The target was a HAMP domain-containing protein from Pseudonocardia.

Target sequence: MVDVHLDPERLRGHARRVETLADGLARGRRDVDRARPGDRAELDRITGDVGRVADRLTVLAAELRAAARAAEEADRAQREVVVRLAGDSPIVDALAGRVT

Starting minibinder sequence: KKKNEELLKKALKEEESIAKELKEIKKELKELFSPSLSSMKGKPPPKKGKSKKKKKIAKEYKKITFDLDEILNAIKKAIKILIIIIKELEKKEK

All structures and changes in binding described here were computed predictions, not laboratory observations.

The first variant, Glu15Ser + Ile57Pro + Glu60Met, was far less likely to bind, by the model, than the starting design, which remained the reference. In the binder, Glu15 had only grazed the target, while Ile57 and Glu60, on the second helix, had rested against target Leu6 and Ala67. Afterwards the model could not place the binder reliably. Proline disrupts helices, making Ile57Pro a natural suspect, but the edits were not tested separately.

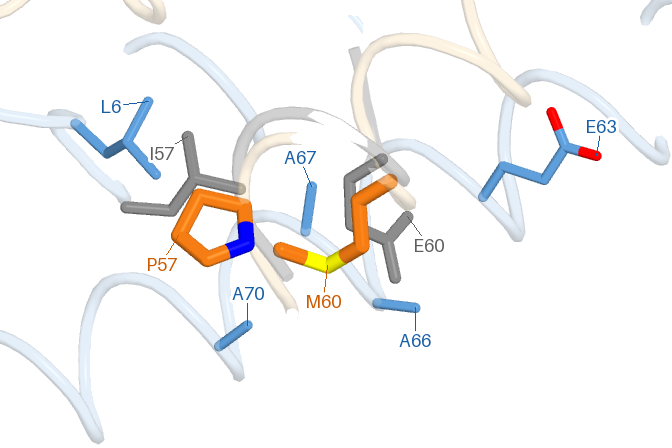
Glu60Met and Ile57Pro near target Leu6, Glu63 and Ala67, with old side chains in gray, new ones in orange and target residues in blue. Only one of the repeated predictions is pictured each time, with dashes for its possible hydrogen bonds; the discussion ignores those that don't recur across predictions.

With Leu32Phe, the predicted chance of binding fell sharply. Leu32, late in the binder's first helix, had nestled among target Leu6, Arg10 and Leu11, and with phenylalanine no dependable arrangement emerged. Both residues are hydrophobic, so the trouble was probably shape: a broad, rigid ring in a space suited to leucine.

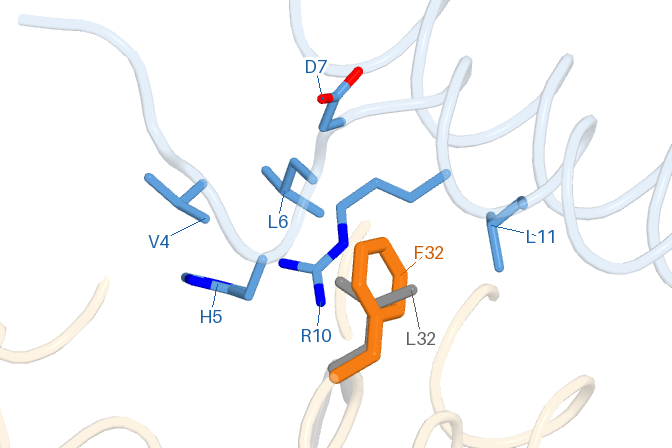
Leu32Phe with target Leu6, Arg10 and Leu11.

Ala11Gly left the modelled likelihood of binding essentially unchanged and was not adopted. The alanine, in the binder's first helix, had brushed target Gly28 and Val32, and glycine still brushed Val32. The missing methyl group had apparently contributed little.

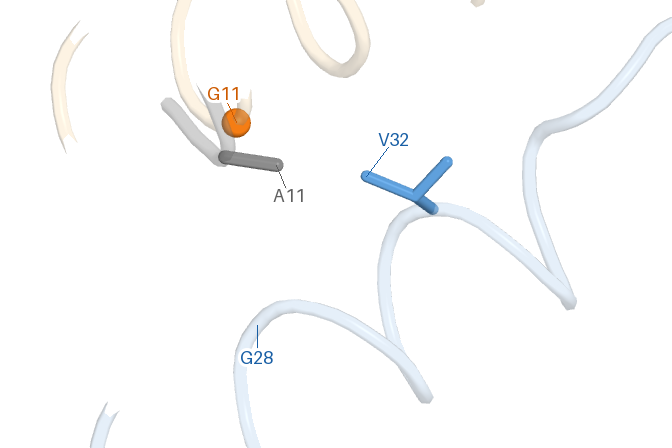
Ala11Gly beside target Gly28 and Val32.

The model rated Phe33Met much less likely to bind. The binder's Phe33 had lain against target Leu6 and Leu11, and the methionine variant had no well-defined position on the target. A slender, flexible chain perhaps could not replace the flat surface that the ring offered those leucines.

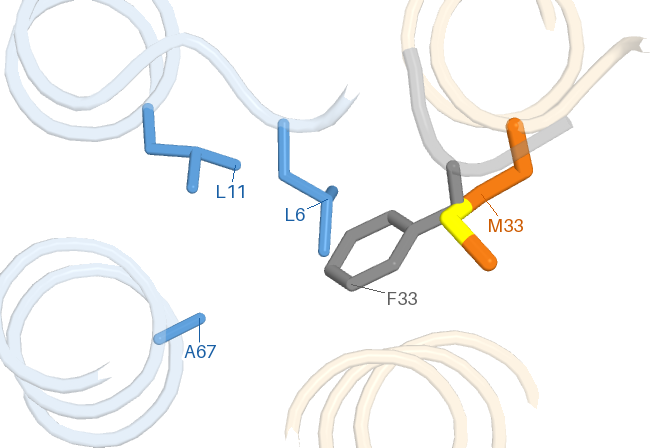
Phe33Met with target Leu6, Leu11 and Ala67.

Leu22Trp made binding far less likely in the prediction. From the middle of the binder's first helix, Leu22 had reached target Leu21 and Leu57, hydrophobic residues on different helices. Tryptophan left the docking uncertain, plausibly because its double ring was too bulky to lie between them.

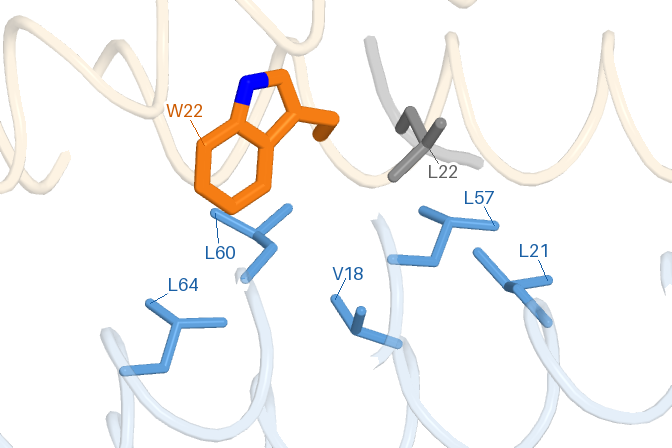
Leu22Trp, laid onto the earlier design's pose, with target Leu21 and Leu57.

For Leu7Trp + Asp67Ala + Ile71Asp, the computed prospect of binding dropped steeply. Binder Leu7 had touched target Ala35, binder Asp67 had formed a salt bridge with target Arg56, and binder Ile71 had sat against target Arg56, Leu57 and Leu60. No trustworthy complex remained. Putting a charge against leucines looked costly, although the lost salt bridge or the added bulk could also have mattered.

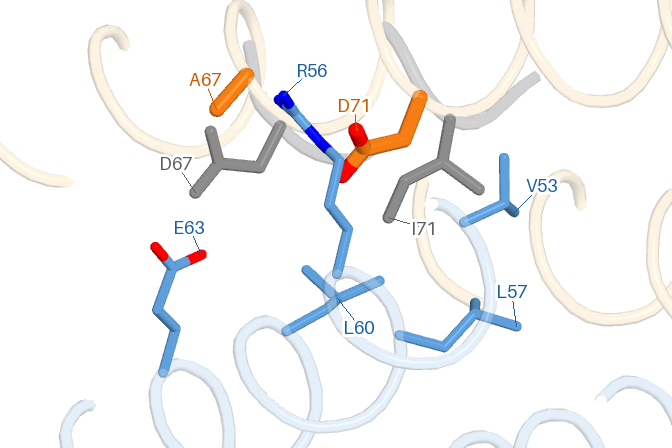
Ile71Asp and Asp67Ala, laid onto the earlier design's pose, near target Arg56, Leu57, Leu60 and Glu63.

Leu29Phe + Ile57Leu + Ile71Met was far less likely to bind, according to the model. Binder Leu29 had met target His14 and Leu64, while the two isoleucines had covered target Leu6 and the patch around Leu57. The variant could not be positioned with any certainty. Every replacement was hydrophobic, which suggested that oiliness alone was not enough, though no individual edit could be blamed.

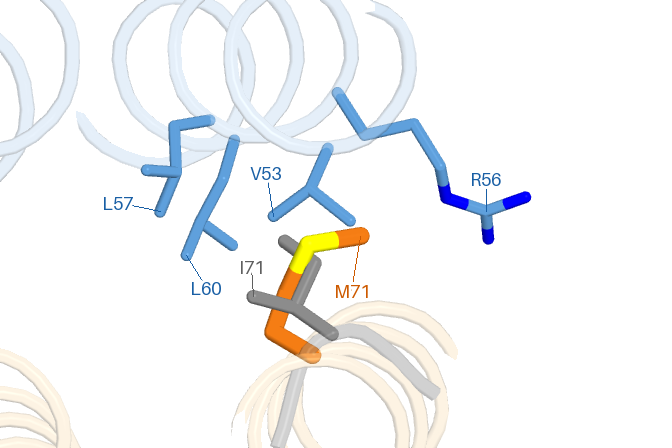
Ile71Met, laid onto the earlier design's pose, with target Arg56, Leu57 and Leu60.

Leu8Phe + Ile81Pro + Leu89Thr greatly reduced the predicted likelihood of binding. Binder Leu8 had leaned on target Val32 and binder Ile81 on target Ile46, whereas Leu89 had no consistent partner. The model found no convincing fit for the variant. Proline may have distorted the second helix, or phenylalanine may have crowded the target's Val32.

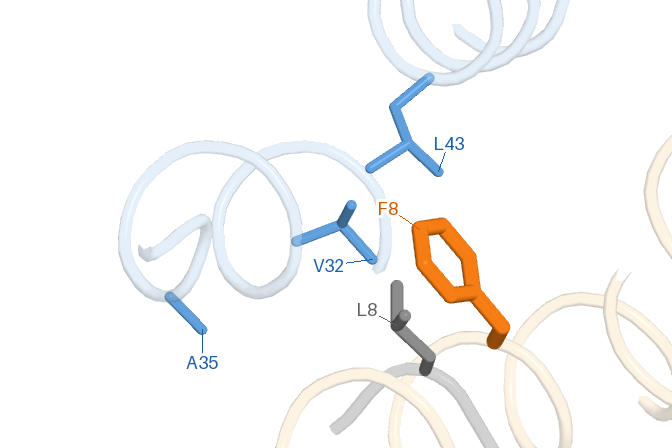
Leu8Phe with target Val32, Ala35 and Leu43.

Phe33Trp came out less likely to bind in the model, a plain loss. Tryptophan kept the binder's contact with target Leu6 but gave up the one with Leu11. Since methionine had fared worse still, an aromatic ring seemed useful here, with phenylalanine the best fit of those tried.

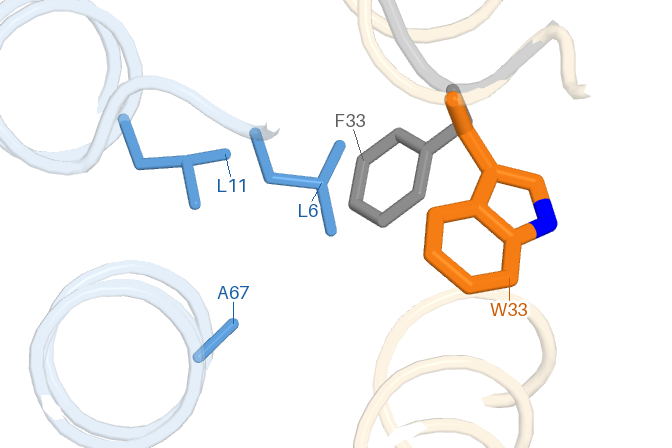
Phe33Trp with target Leu6, Leu11 and Ala67.

The model gave Leu7Trp + Leu22Phe + Ile64Gln a much lower chance of binding. The binder's leucines had contacted target Ala35, Leu21 and Leu57, and its Ile64 had lain against target Leu60, Glu63 and Leu64. The variant's placement was unreliable. Polar glutamine seemed a poor partner for leucines, and a ring at position 22 may again have been too large, but their effects could not be separated.

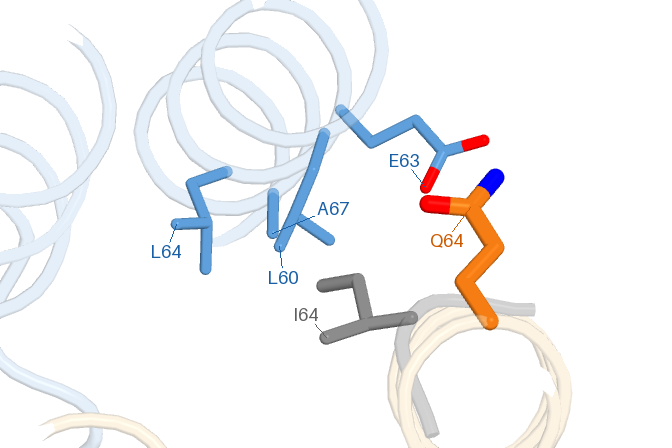
Ile64Gln, laid onto the earlier design's pose, with target Leu60, Glu63 and Leu64.

Asn4Asp was more likely to bind, by the model, and became the reference. Near the start of the binder's first helix, Asn4 had touched target Ala35 and hydrogen-bonded to its backbone. Aspartate kept the touch but lost the bond, and binder Glu14 came close to the like-charged target Asp31. These contacts did not explain the gain. A negative charge may have suited the nearby target Arg34 and Arg36, or steadied the start of the helix, but no new salt bridge appeared.

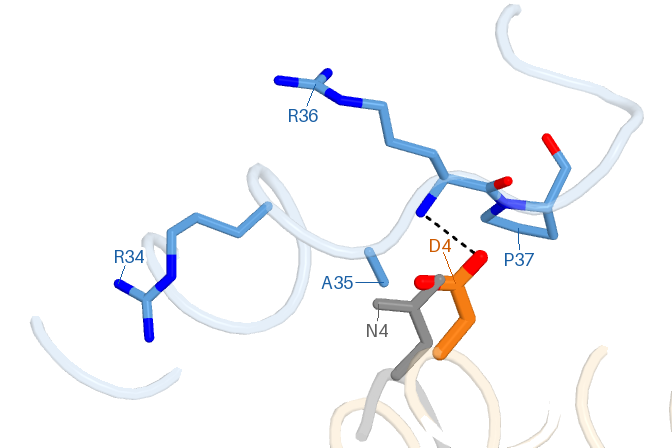
Asn4Asp beside target Arg34, Ala35, Arg36 and Pro37.

Glu60Asn raised the predicted likelihood of binding and was carried forward, joining Asp4 in the reference. Like glutamate, asparagine rested against target Ala67, and far along the interface binder Leu7 gained a contact with target Arg34. A shorter side chain may have sat more comfortably against the small alanine, although the local contacts showed no clear cause.

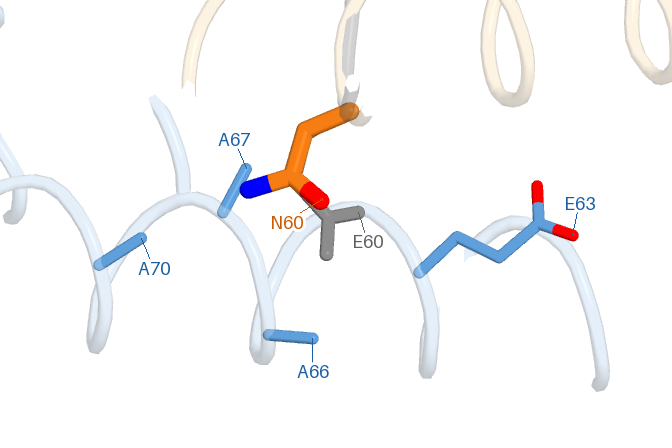
Glu60Asn with target Glu63, Ala66, Ala67 and Ala70.

Asn60Asp was about as likely to bind as the reference in the model, so asparagine stayed. Aspartate only skimmed target Ala67, and binder Ile64 lost its contact with target Glu63. Because the negative charge returned without an evident penalty, the earlier gain had more plausibly come from shortening the side chain than from neutralizing it.

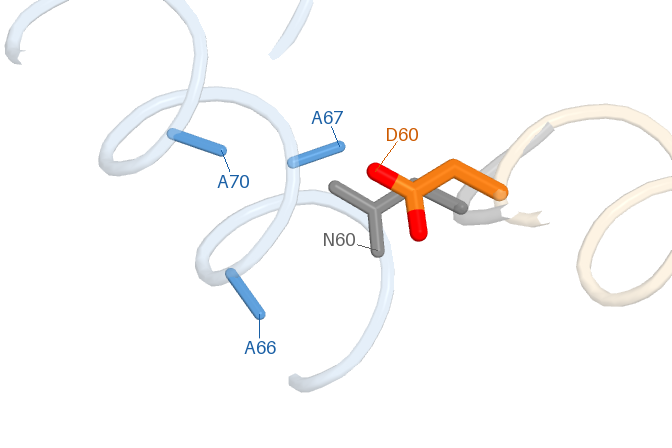
Asn60Asp with target Ala66, Ala67 and Ala70.

After Ile71Leu, the model considered binding far less likely. Leucine kept the binder's contacts with target Arg56, Leu57 and Leu60 and even added Val53, so the contacts did not account for the drop. Isoleucine branches closer to the backbone, and that exact shape may have mattered. The idea was also consistent with the combined variants that had placed aspartate or methionine here.

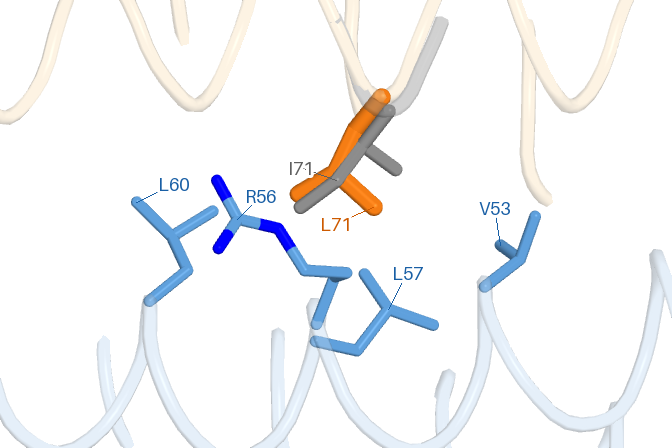
Ile71Leu with target Val53, Arg56, Leu57 and Leu60.

Glu28Asn cut the computed chance of binding severely. Glu28, on the binder's first helix, had lain along target His14 and formed a salt bridge with target Arg17. With asparagine, the model no longer settled on a credible complex. Being shorter and neutral, it probably supplied neither the reach nor the charge that this site favored.

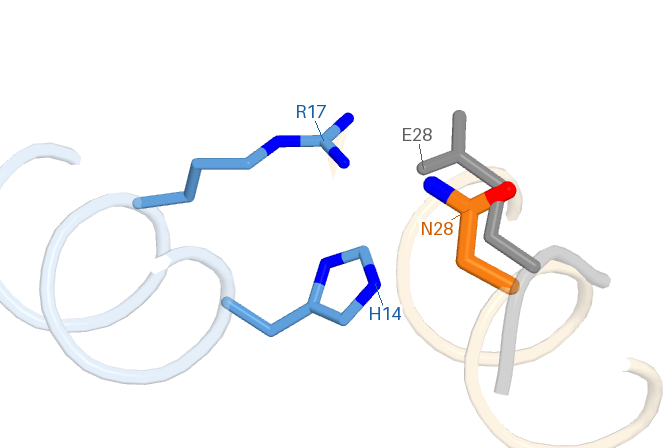
Glu28Asn, laid onto the earlier design's pose, with target His14 and Arg17.

Leu8Met proved less likely to bind in the prediction. In this reference, binder Leu8 had touched target Val32, Ala35 and Leu43, and methionine kept all but Ala35. Binder Asp4 and Leu7 also lost Ala35, and Leu7 parted from target Arg34. The branched leucine had apparently helped hold this end of the helix against the target's loop.

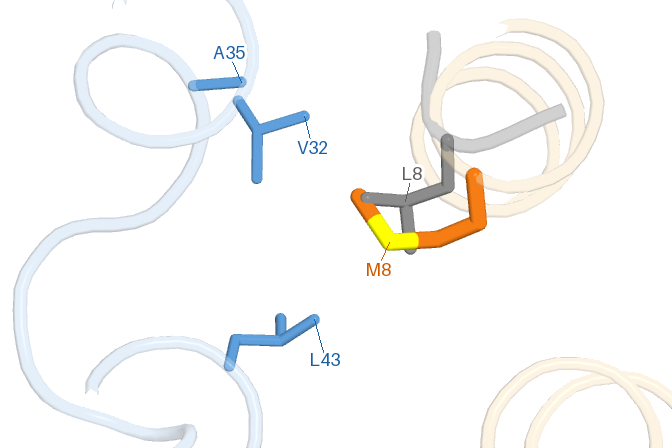
Leu8Met with target Val32, Ala35 and Leu43.

Asp4Asn + Leu29Phe + Ile81Tyr had a far lower modelled chance of binding than the reference. Binder Asp4 had touched target Ala35 and Pro37, Leu29 had met target His14 and Leu64, and Ile81 had met target Ile46. The variant's position could not be resolved. It undid an earlier gain, but the starting design had docked with Asn4, so crowding by one or both new rings seemed a likelier cause.

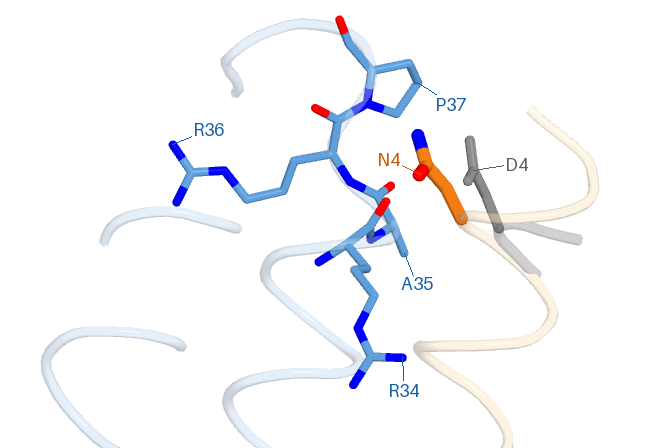
Asp4Asn, laid onto the earlier design's pose, beside target Ala35, Arg36 and Pro37.

Gly42Ala made no appreciable difference to the predicted chance of binding and was set aside. In the binder's connecting loop, neither residue held a lasting contact with the target. Elsewhere, binder Ile85 lost touch with target Glu42, apparently at little cost.

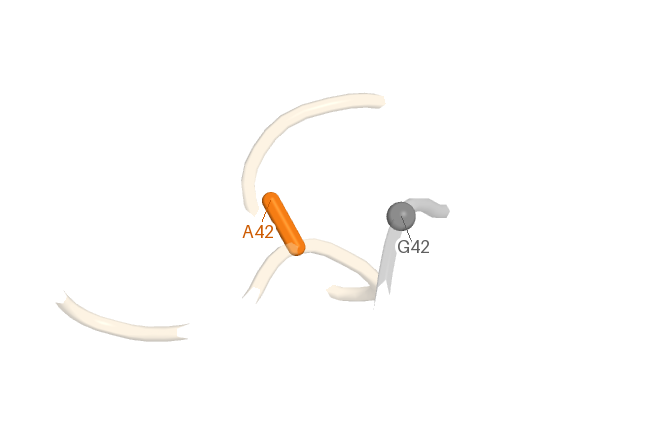
Gly42Ala, with no target residue close enough to be drawn.

Ala11Gly + Ile18Thr + Ile85Val was more likely to bind, by the model, and became the reference. Binder Gly11 only brushed target Gly28, where alanine had now made firmer contact. Thr18 retained isoleucine's contacts with target Leu21 and Leu25, and Val85 kept target Leu43 while releasing Glu42. Binder Lys10 traded its salt bridge with target Asp31 for a simple contact, and binder Glu14 and Glu70 gained contacts with target Gly28 and Arg56, respectively. Smaller side chains may have let the helices settle together. Ala11Gly alone had been neutral on an earlier reference, and no single edit could take the credit.

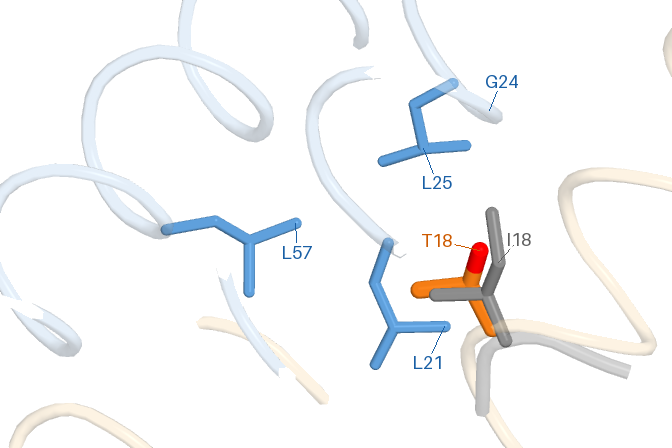
Ile18Thr with target Leu21, Gly24, Leu25 and Leu57.

That variant was the best overall, carrying Asn4Asp + Ala11Gly + Ile18Thr + Glu60Asn + Ile85Val. The model placed it confidently, with its Asp4 hydrogen-bonded to the backbone of target Arg36, and judged it far more likely to bind than the starting design.

Final sequence: KKKDEELLKKGLKEEESTAKELKEIKKELKELFSPSLSSMKGKPPPKKGKSKKKKKIAKNYKKITFDLDEILNAIKKAIKILIIVIKELEKKEK

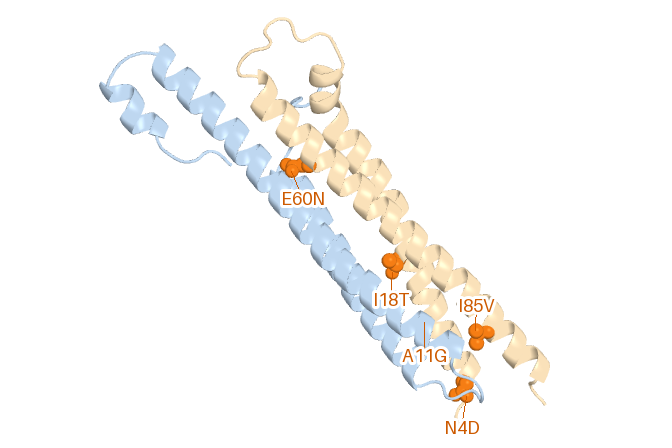
The final complex, with the target in pale blue, the binder in pale orange and side chains that differ from the start as orange spheres.

The predictions favored a binder whose two helices laid closely fitted hydrophobic side chains along the target. Single edits made the clearest case for binder Leu8 against target Val32, Ala35 and Leu43, Leu22 against target Leu21 and Leu57, Leu32 and Phe33 against target Leu6 and Leu11, and Ile71 against target Arg56, Leu57 and Leu60. Binder Leu29, Ile57, Ile64 and Ile81 extended that surface, though they were changed only in combinations.

Among polar residues, the model preferred a long, acidic Glu28 facing target Arg17, which binder Glu21 and Glu24 also engaged, while binder Glu70 paired with target Arg56. It favored aspartate at binder position 4 and a short asparagine or aspartate at 60, and it welcomed smaller residues at 11, 18 and 85 as a group. It argued against larger rings at the fitted hydrophobic sites, against giving up Glu28 and, less directly, against prolines within the helices or polar replacements for Ile64 and Ile71. Even swaps as mild as Leu8Met and Ile71Leu were disfavored, suggesting that this target asked for the matching shape as well as the matching chemistry.